Substitutions in a minibinder against a DUF192 domain-containing protein

The starting design is a 92-residue minibinder modelled against a DUF192 domain-containing protein from the Microgenomates group.

Target sequence: MKLRWFRIATFYAILLALSFFWMNRSQKKFTEFSITTQTQRIALRVERAQTSREIERGLSNRDTIGSDGMLFILPQEMKPAFWMKDMRFPLDFIWIRNTIIVDLTRNVPIPPPLATHTPNSSVTHVLEVPAGFIDQHKIHLGDSVEWK

Starting binder: DPKMEVSATEVEAENLETGELETFKVIRILWPDGGESFSATDADGTPAAAELIDDDTVEIELESGEKFKVKLSPIDPDAPADPDEPVQLDGQ

Computed backbone of the complex, before any changes:
Amino acid sequence: MKLRWFRIATFYAILLALSFFWMNRSQKKFTEFSITTQTQRIALRVERAQTSREIERGLSNRDTIGSDGMLFILPQEMKPAFWMKDMRFPLDFIWIRNTIIVDLTRNVPIPPPLATHTPNSSVTHVLEVPAGFIDQHKIHLGDSVEWK
Amino acid sequence: DPKMEVSATEVEAENLETGELETFKVIRILWPDGGESFSATDADGTPAAAELIDDDTVEIELESGEKFKVKLSPIDPDAPADPDEPVQLDGQ
């Protein structure tokens, strides 16, 4: 009799753990991010994408960006090919190696056409922001970034 | 020290409208978290969008809107992608 009650309690504990796991597996993660230009320090709150699933999804199928942008954390230094599949708004891409902006892609439109966009050199991070951000804040190659 | 495992193979992919074959280089990326992603380049080295559409079929889409399909062949583990070659990540 006591073993049956133990199995029932264990079963409900597993169900609670699975439910909690499901609630947390797709929870958005944010970080404080800043860009230091020649004239100013720009503070942002950005969503992180780091797992293969998070990077694959990106900002796709959203009506709004939902924050100041998205920081893609690549598993290694590489030249990624980014696209706008299933995007609903245009973006600027800021390509980052370590803590330095090494490339910029402005005003990337939503498809059609479905094009891929690559940096001129390898990067460790990509920051996606609303289209026009680079020009509004006068972001240049060599500007530094940091995040917490 | 976990890192991406990258492998590449040349394939002939079939145009979904015309049935014509074109040569692509398909790059498979195995992420440290166990995920997979795919990248493709055409014969000129131009990146093309690539997506796994079922267990073994990759769909390739050109900027023109042309779509191709190819059933996965055995990927040569000794033929990794060039580090300077673009790798498609779904950065939407």

The binder's C-terminal tail lies along a target strand, with Val87 and Leu89 making backbone hydrogen bonds and Gln88, Asp90 and Gln92 gathered around target Trp83. Binder Met4, Trp31 and Pro32 meet target Pro75, while binder Glu61 and Glu63 reach the loop carrying target Leu114 and Ala115. All structures and outcomes here are computed, and none has been confirmed by experiment. Each design modifies the best binder so far, called the incumbent.

1. Trp31 to Ala, Val87 to Glu and Gln88 to Tyr. Trp31 rests against target Ser52, Ile55 and Pro75, Val87 pairs with the target backbone, and Gln88 contacts target Trp83. The result is a poorer predicted binder with no reliable placement. Losing the large indole ring is a plausible cause, though the tail substitutions could contribute.

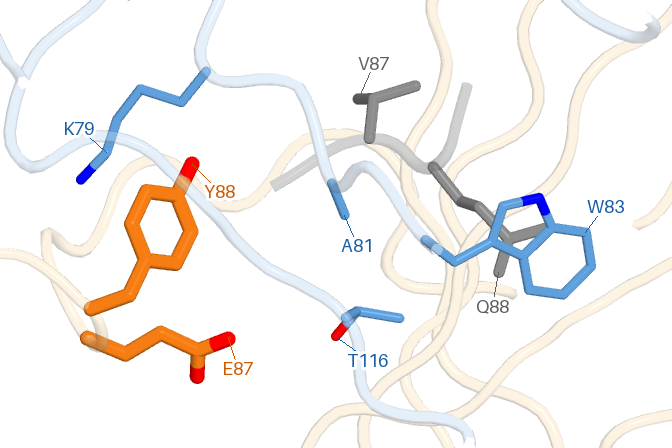
Gln88 to Tyr and Val87 to Glu, overlaid on the earlier pose near target Lys79, Ala81 and Trp83, with old side chains gray, new ones orange and target residues blue. Throughout, dashed lines are the polar contacts of just the one model drawn; some don't hold up in repeat predictions, and the text doesn't count them.

2. Met4 to Ser, Glu51 to Leu and Glu61 to Asp. Met4 lies against target Pro75, Gln76 and Met78, Glu51 forms a salt bridge with target Lys85, and Glu61 touches target Leu114. A predicted loss follows, and the pose is uncertain. Serine may be too small and polar to replace methionine.

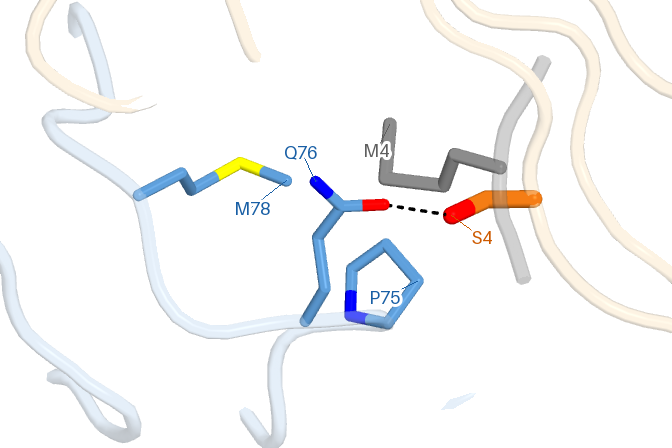
Met4 to Ser beside target Pro75, Gln76 and Met78.

3. Leu62 to Phe, Glu85 to Phe and Asp90 to Ser. The first two graze target Leu114 and Lys79 respectively, while Asp90 hydrogen-bonds to target Trp83 near the negative target Glu56. Predicted binding is about unchanged, so the start remains the incumbent. Ser90 keeps those contacts without the charge, suggesting that repulsion is no major handicap. Neither phenylalanine gains a foothold.

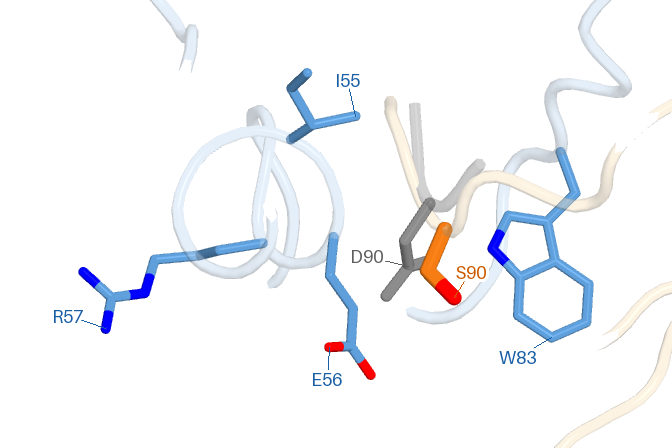
Asp90 to Ser near target Glu56 and Trp83.

4. Asp90 to Asn, Gly91 to Ala and Gln92 to Asn. Asp90 sits by target Glu56 and Trp83, Gly91 only skims the target, and Gln92 reaches target Leu59, Ser60 and the Trp83 loop. This is a better predicted binder and becomes the incumbent. Both asparagines touch target Trp83, while Ala91 pairs with its backbone and settles against target Ile55 and Phe82. That added nonpolar contact may explain the gain, though it is not tested alone.

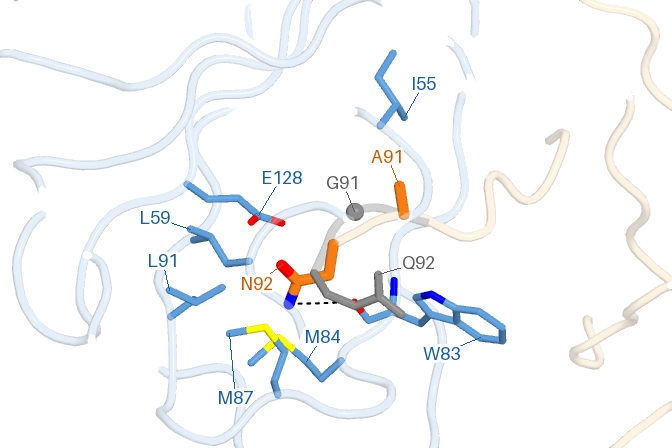
Gln92 to Asn and Gly91 to Ala near target Ile55, Leu59, Trp83 and Met87.

5. Pro86 to Thr and Ala91 to Leu. Pro86 brushes target Lys79, and Ala91 contacts target Ile55, Phe82 and Trp83. The prediction stays about level, and design 4 is kept. Leu91 meets target Phe72 and Phe82 but gives up the Ile55 contact and the backbone bond, perhaps an even trade.

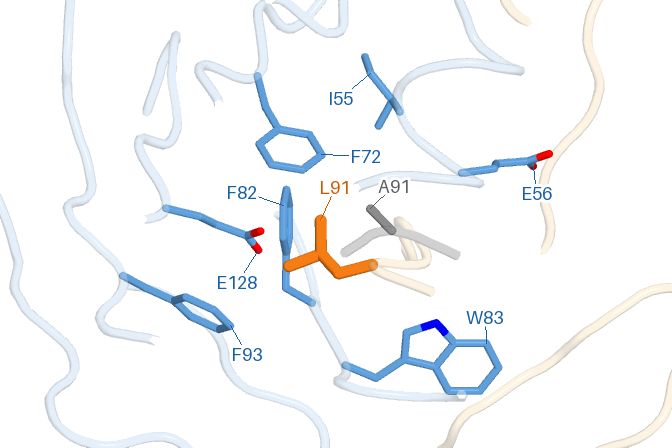
Ala91 to Leu among target Ile55, Phe72 and Phe82.

6. Pro32 to Leu and Glu63 to Phe. Both sit in loops, Pro32 against target Pro75 and Glu63 against target Pro113 and Ala115. The predicted loss is large, leaving no dependable pose. Proline may hold its loop in shape, or the aromatic ring may fit badly at position 63.

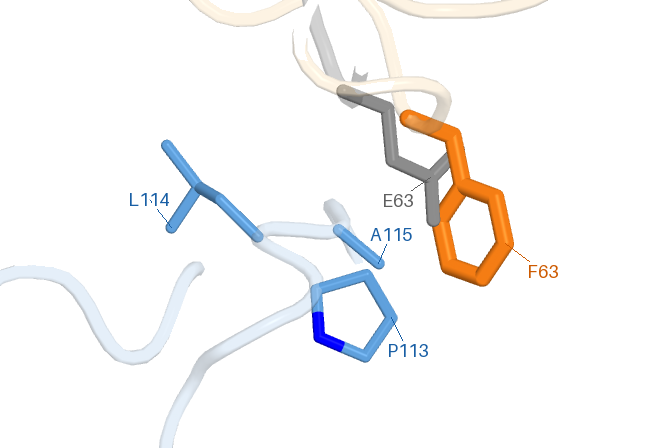
Glu63 to Phe beside target Pro113, Leu114 and Ala115.

7. Asp33 to Leu, Pro86 to Gln and Gln88 to Lys. Asp33 hydrogen-bonds to target Ser52, Pro86 grazes target Lys79, and Gln88 has no consistent partner in the incumbent. The design is a poorer predicted binder and cannot be placed reliably. Leucine's side chain cannot make aspartate's hydrogen bonds, which is one likely cost.

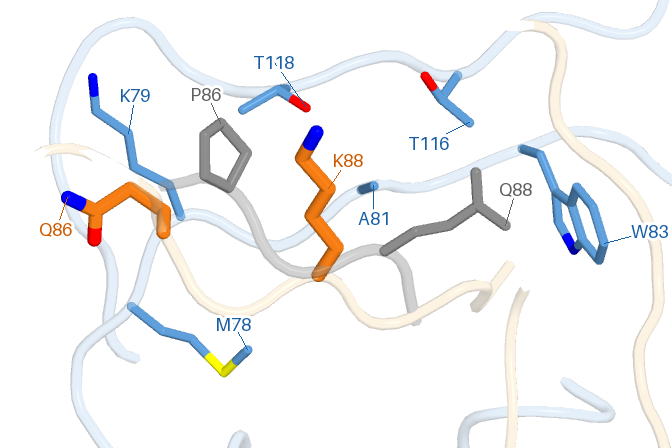
Pro86 to Gln and Gln88 to Lys near target Lys79, Ala81 and Trp83.

8. Met4 to Ala and Gln88 to Trp. Met4 covers target Pro75, Gln76 and Met78, whereas Gln88 makes no lasting contact. The pair gives a predicted loss and an unresolved pose. As in design 2, shortening residue 4 may remove useful packing, although the bulky tryptophan could also interfere.

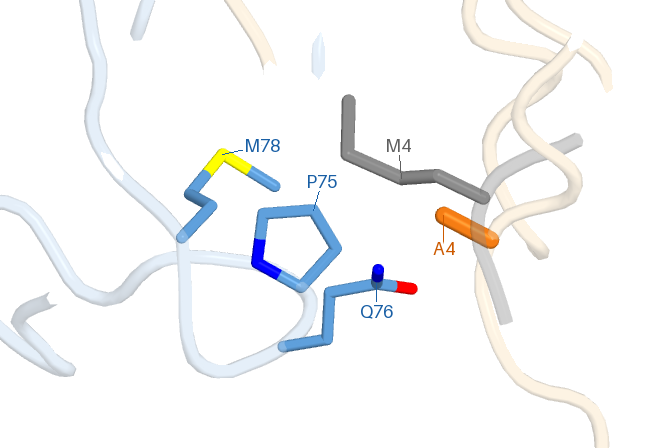
Met4 to Ala beside target Pro75, Gln76 and Met78.

9. Trp31 to Ser and Val87 to Phe. Trp31 spans target Ser52, Ile55 and Pro75, and Val87 leans on target Met78. This is a far poorer predicted binder, with no trustworthy contacts to inspect. Design 1 alters the same two positions, so their individual importance remains unclear, but serine could hardly fill the indole's space.

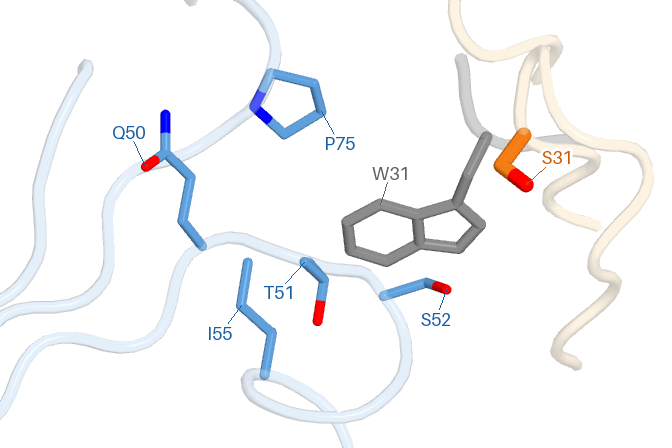
Trp31 to Ser, overlaid on the earlier pose near target Ser52, Ile55 and Pro75.

10. Pro32 to Ser and Ala91 to Leu. Pro32 touches target Pro75, and Ala91 sits against target Ile55 and Phe82. The outcome is a predicted loss. Leu91 keeps alanine's contacts here, but Ser32 disengages and binder Met4 loses its hydrogen bond to target Gln76. Since design 5 tolerates Leu91, removing the proline is the likelier cause.

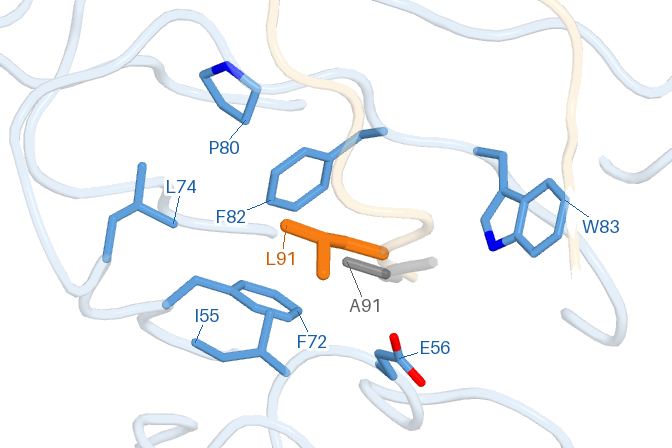
Ala91 to Leu near target Ile55, Phe82 and Trp83.

11. Asn90 to Ile and Asn92 to His. Both asparagines rest on target Trp83. Predicted binding hardly moves, and design 4 stays. Ile90 adds target Ala81, and His92 hydrogen-bonds to target Trp83 and the backbones of target Glu56 and Lys85. Why the extra contacts bring no benefit is unclear.

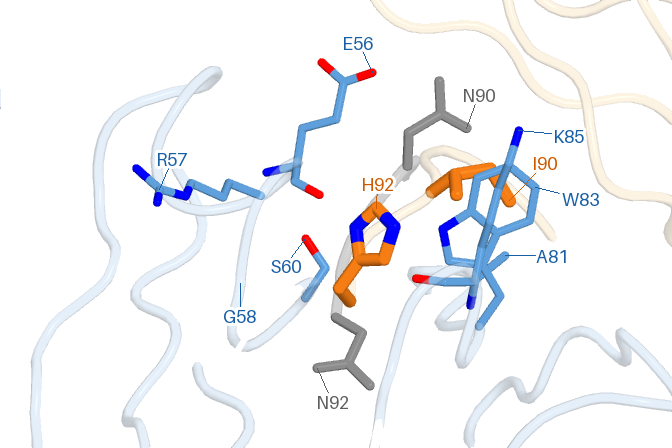
Asn92 to His and Asn90 to Ile near target Glu56, Ala81, Trp83 and Lys85.

12. Met4 to His, Leu89 to Trp and Ala91 to Ile. Met4 occupies the target's Pro75 patch, Leu89 lies on target Met78 and Pro80, and Ala91 meets target Ile55 and Phe82. Together they produce a large predicted loss, and no clear pose emerges. Enlarging two nearby tail residues may crowd the strand pairing, while histidine makes position 4 more polar.

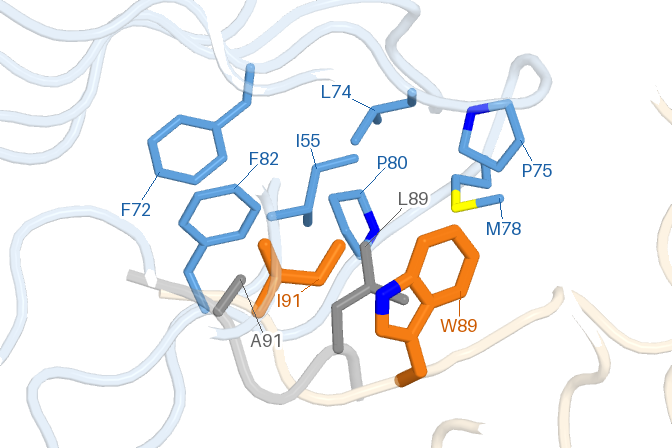
Ala91 to Ile and Leu89 to Trp among target Ile55, Met78, Pro80 and Phe82.

13. Gly35 to Phe and Ala49 to Val. Both are strand residues, Gly35 just reaching target Ser52 and Ala49 touching target Trp83. A poorer predicted binder results, its placement uncertain. There may be too little room for extra bulk at one or both sites.

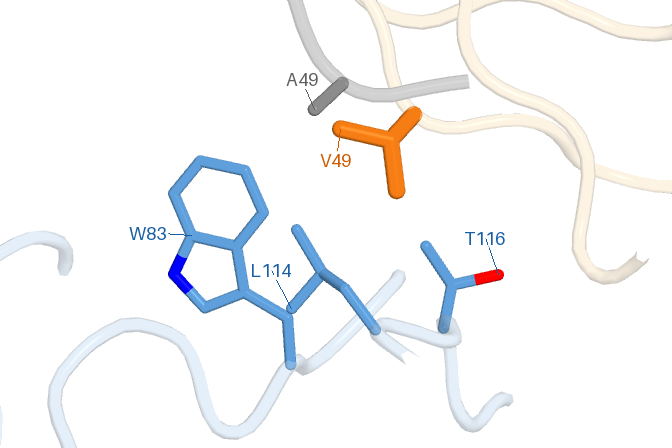
Ala49 to Val near target Trp83, Leu114 and Thr116.

14. Met4 to Ile and Thr46 to Leu. Met4 contacts target Pro75, Gln76 and Met78, while Thr46, on a strand, has no regular target partner. The predicted gain is large, making this the incumbent. Ile4 keeps most of methionine's contacts, and Leu46 makes no steady ones. However, neighbouring binder Pro47 now meets target Trp83, Leu114 and Ala115, while binder Ala49 leaves Trp83 and binder Glu51 loses its salt bridge. Leu46 may act indirectly by reseating its strand.

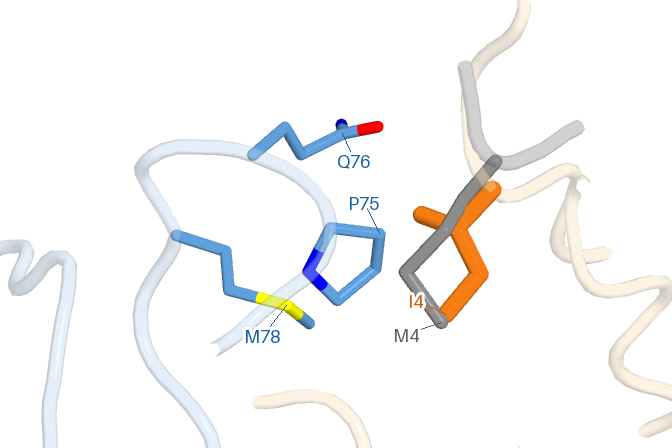
Met4 to Ile beside target Pro75, Gln76 and Met78.

15. Leu89 to Ile, Asn90 to Arg and Ala91 to Gly. Leu89 touches target Met78 and Pro80, Asn90 target Glu56 and Trp83, and Ala91 target Ile55 and Phe82. The design is a far poorer predicted binder. Ile89 preserves its contacts and Arg90 gains a salt bridge to target Glu56, but Gly91 makes only backbone bonds and binder Pro47 loses its packing. The lost nonpolar contacts probably outweigh the new charge pair.

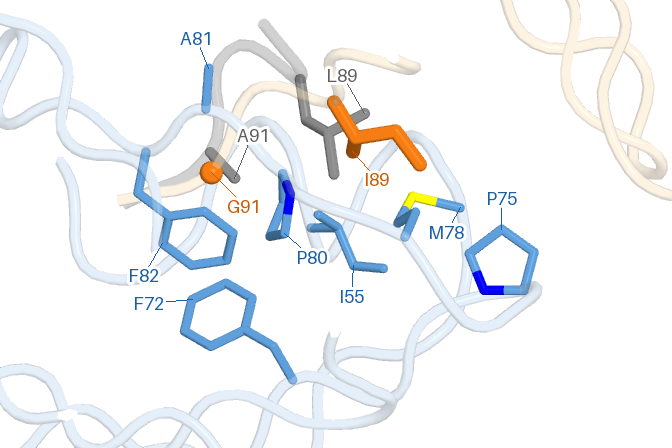
Leu89 to Ile and Ala91 to Gly among target Ile55, Met78, Pro80 and Phe82.

16. Ile4 to Met and Lys71 to Pro. Ile4 lies on target Pro75 and Met78, and the strand residue Lys71 has no persistent target contact. This brings a predicted gain and is kept. Met4 matches isoleucine's contacts and Pro71 adds none, so the contacts do not explain it. The result does suggest that Ile4 is dispensable.

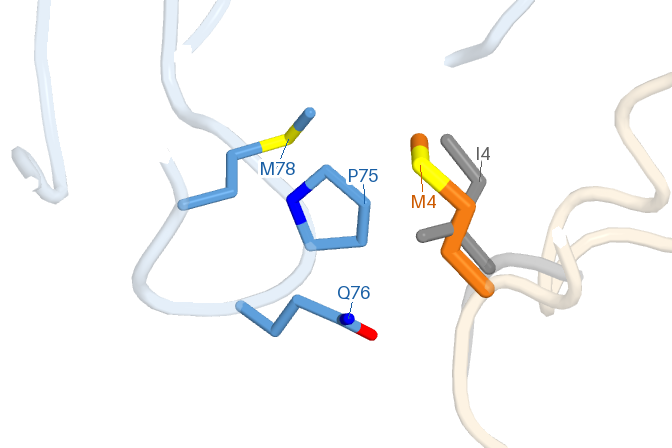
Ile4 to Met beside target Pro75, Gln76 and Met78.

Design 16 is the best overall, a far better predicted binder than the start, with a confidently modelled interface. It carries Thr46 to Leu, Lys71 to Pro, Asp90 to Asn, Gly91 to Ala and Gln92 to Asn.

Final binder: DPKMEVSATEVEAENLETGELETFKVIRILWPDGGESFSATDADGLPAAAELIDDDTVEIELESGEKFKVPLSPIDPDAPADPDEPVQLNAN

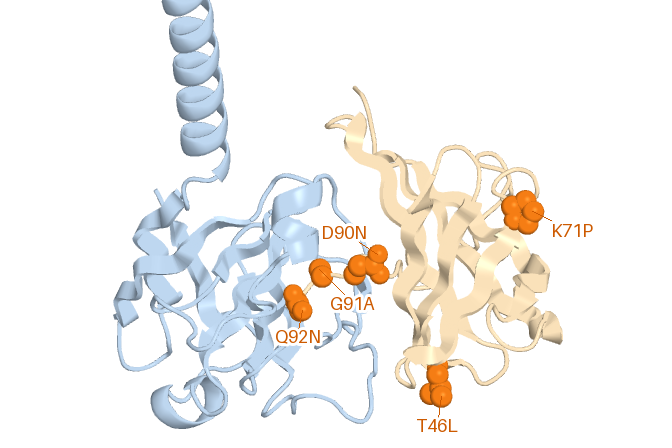
The final complex, with the target pale blue, the binder pale orange and side chains that differ from the start as orange spheres.

The predictions favor a binder tail whose backbone pairs with the target at positions 87, 89 and 91, with aliphatic side chains at 87 and 89 and alanine at 91 facing target Ile55 and Phe82. Leucine can be tolerated at 91, and positions 90 and 92 accept some variety. Around target Pro75 and Ser52, they favor methionine or isoleucine at binder position 4, a large aromatic at 31, proline at 32 and a hydrogen-bond acceptor at 33. The best designs also seat binder Pro47 against target Trp83, Leu114 and Ala115, and the pair Leu46 and Pro71 appears to help without steady target contact.

Because the substitutions come in groups, these preferences are inferences. They argue against shrinking binder residues 4 or 31, returning 91 to glycine, adding bulk at 35, 49 or 89, and trading nonpolar packing for a salt bridge.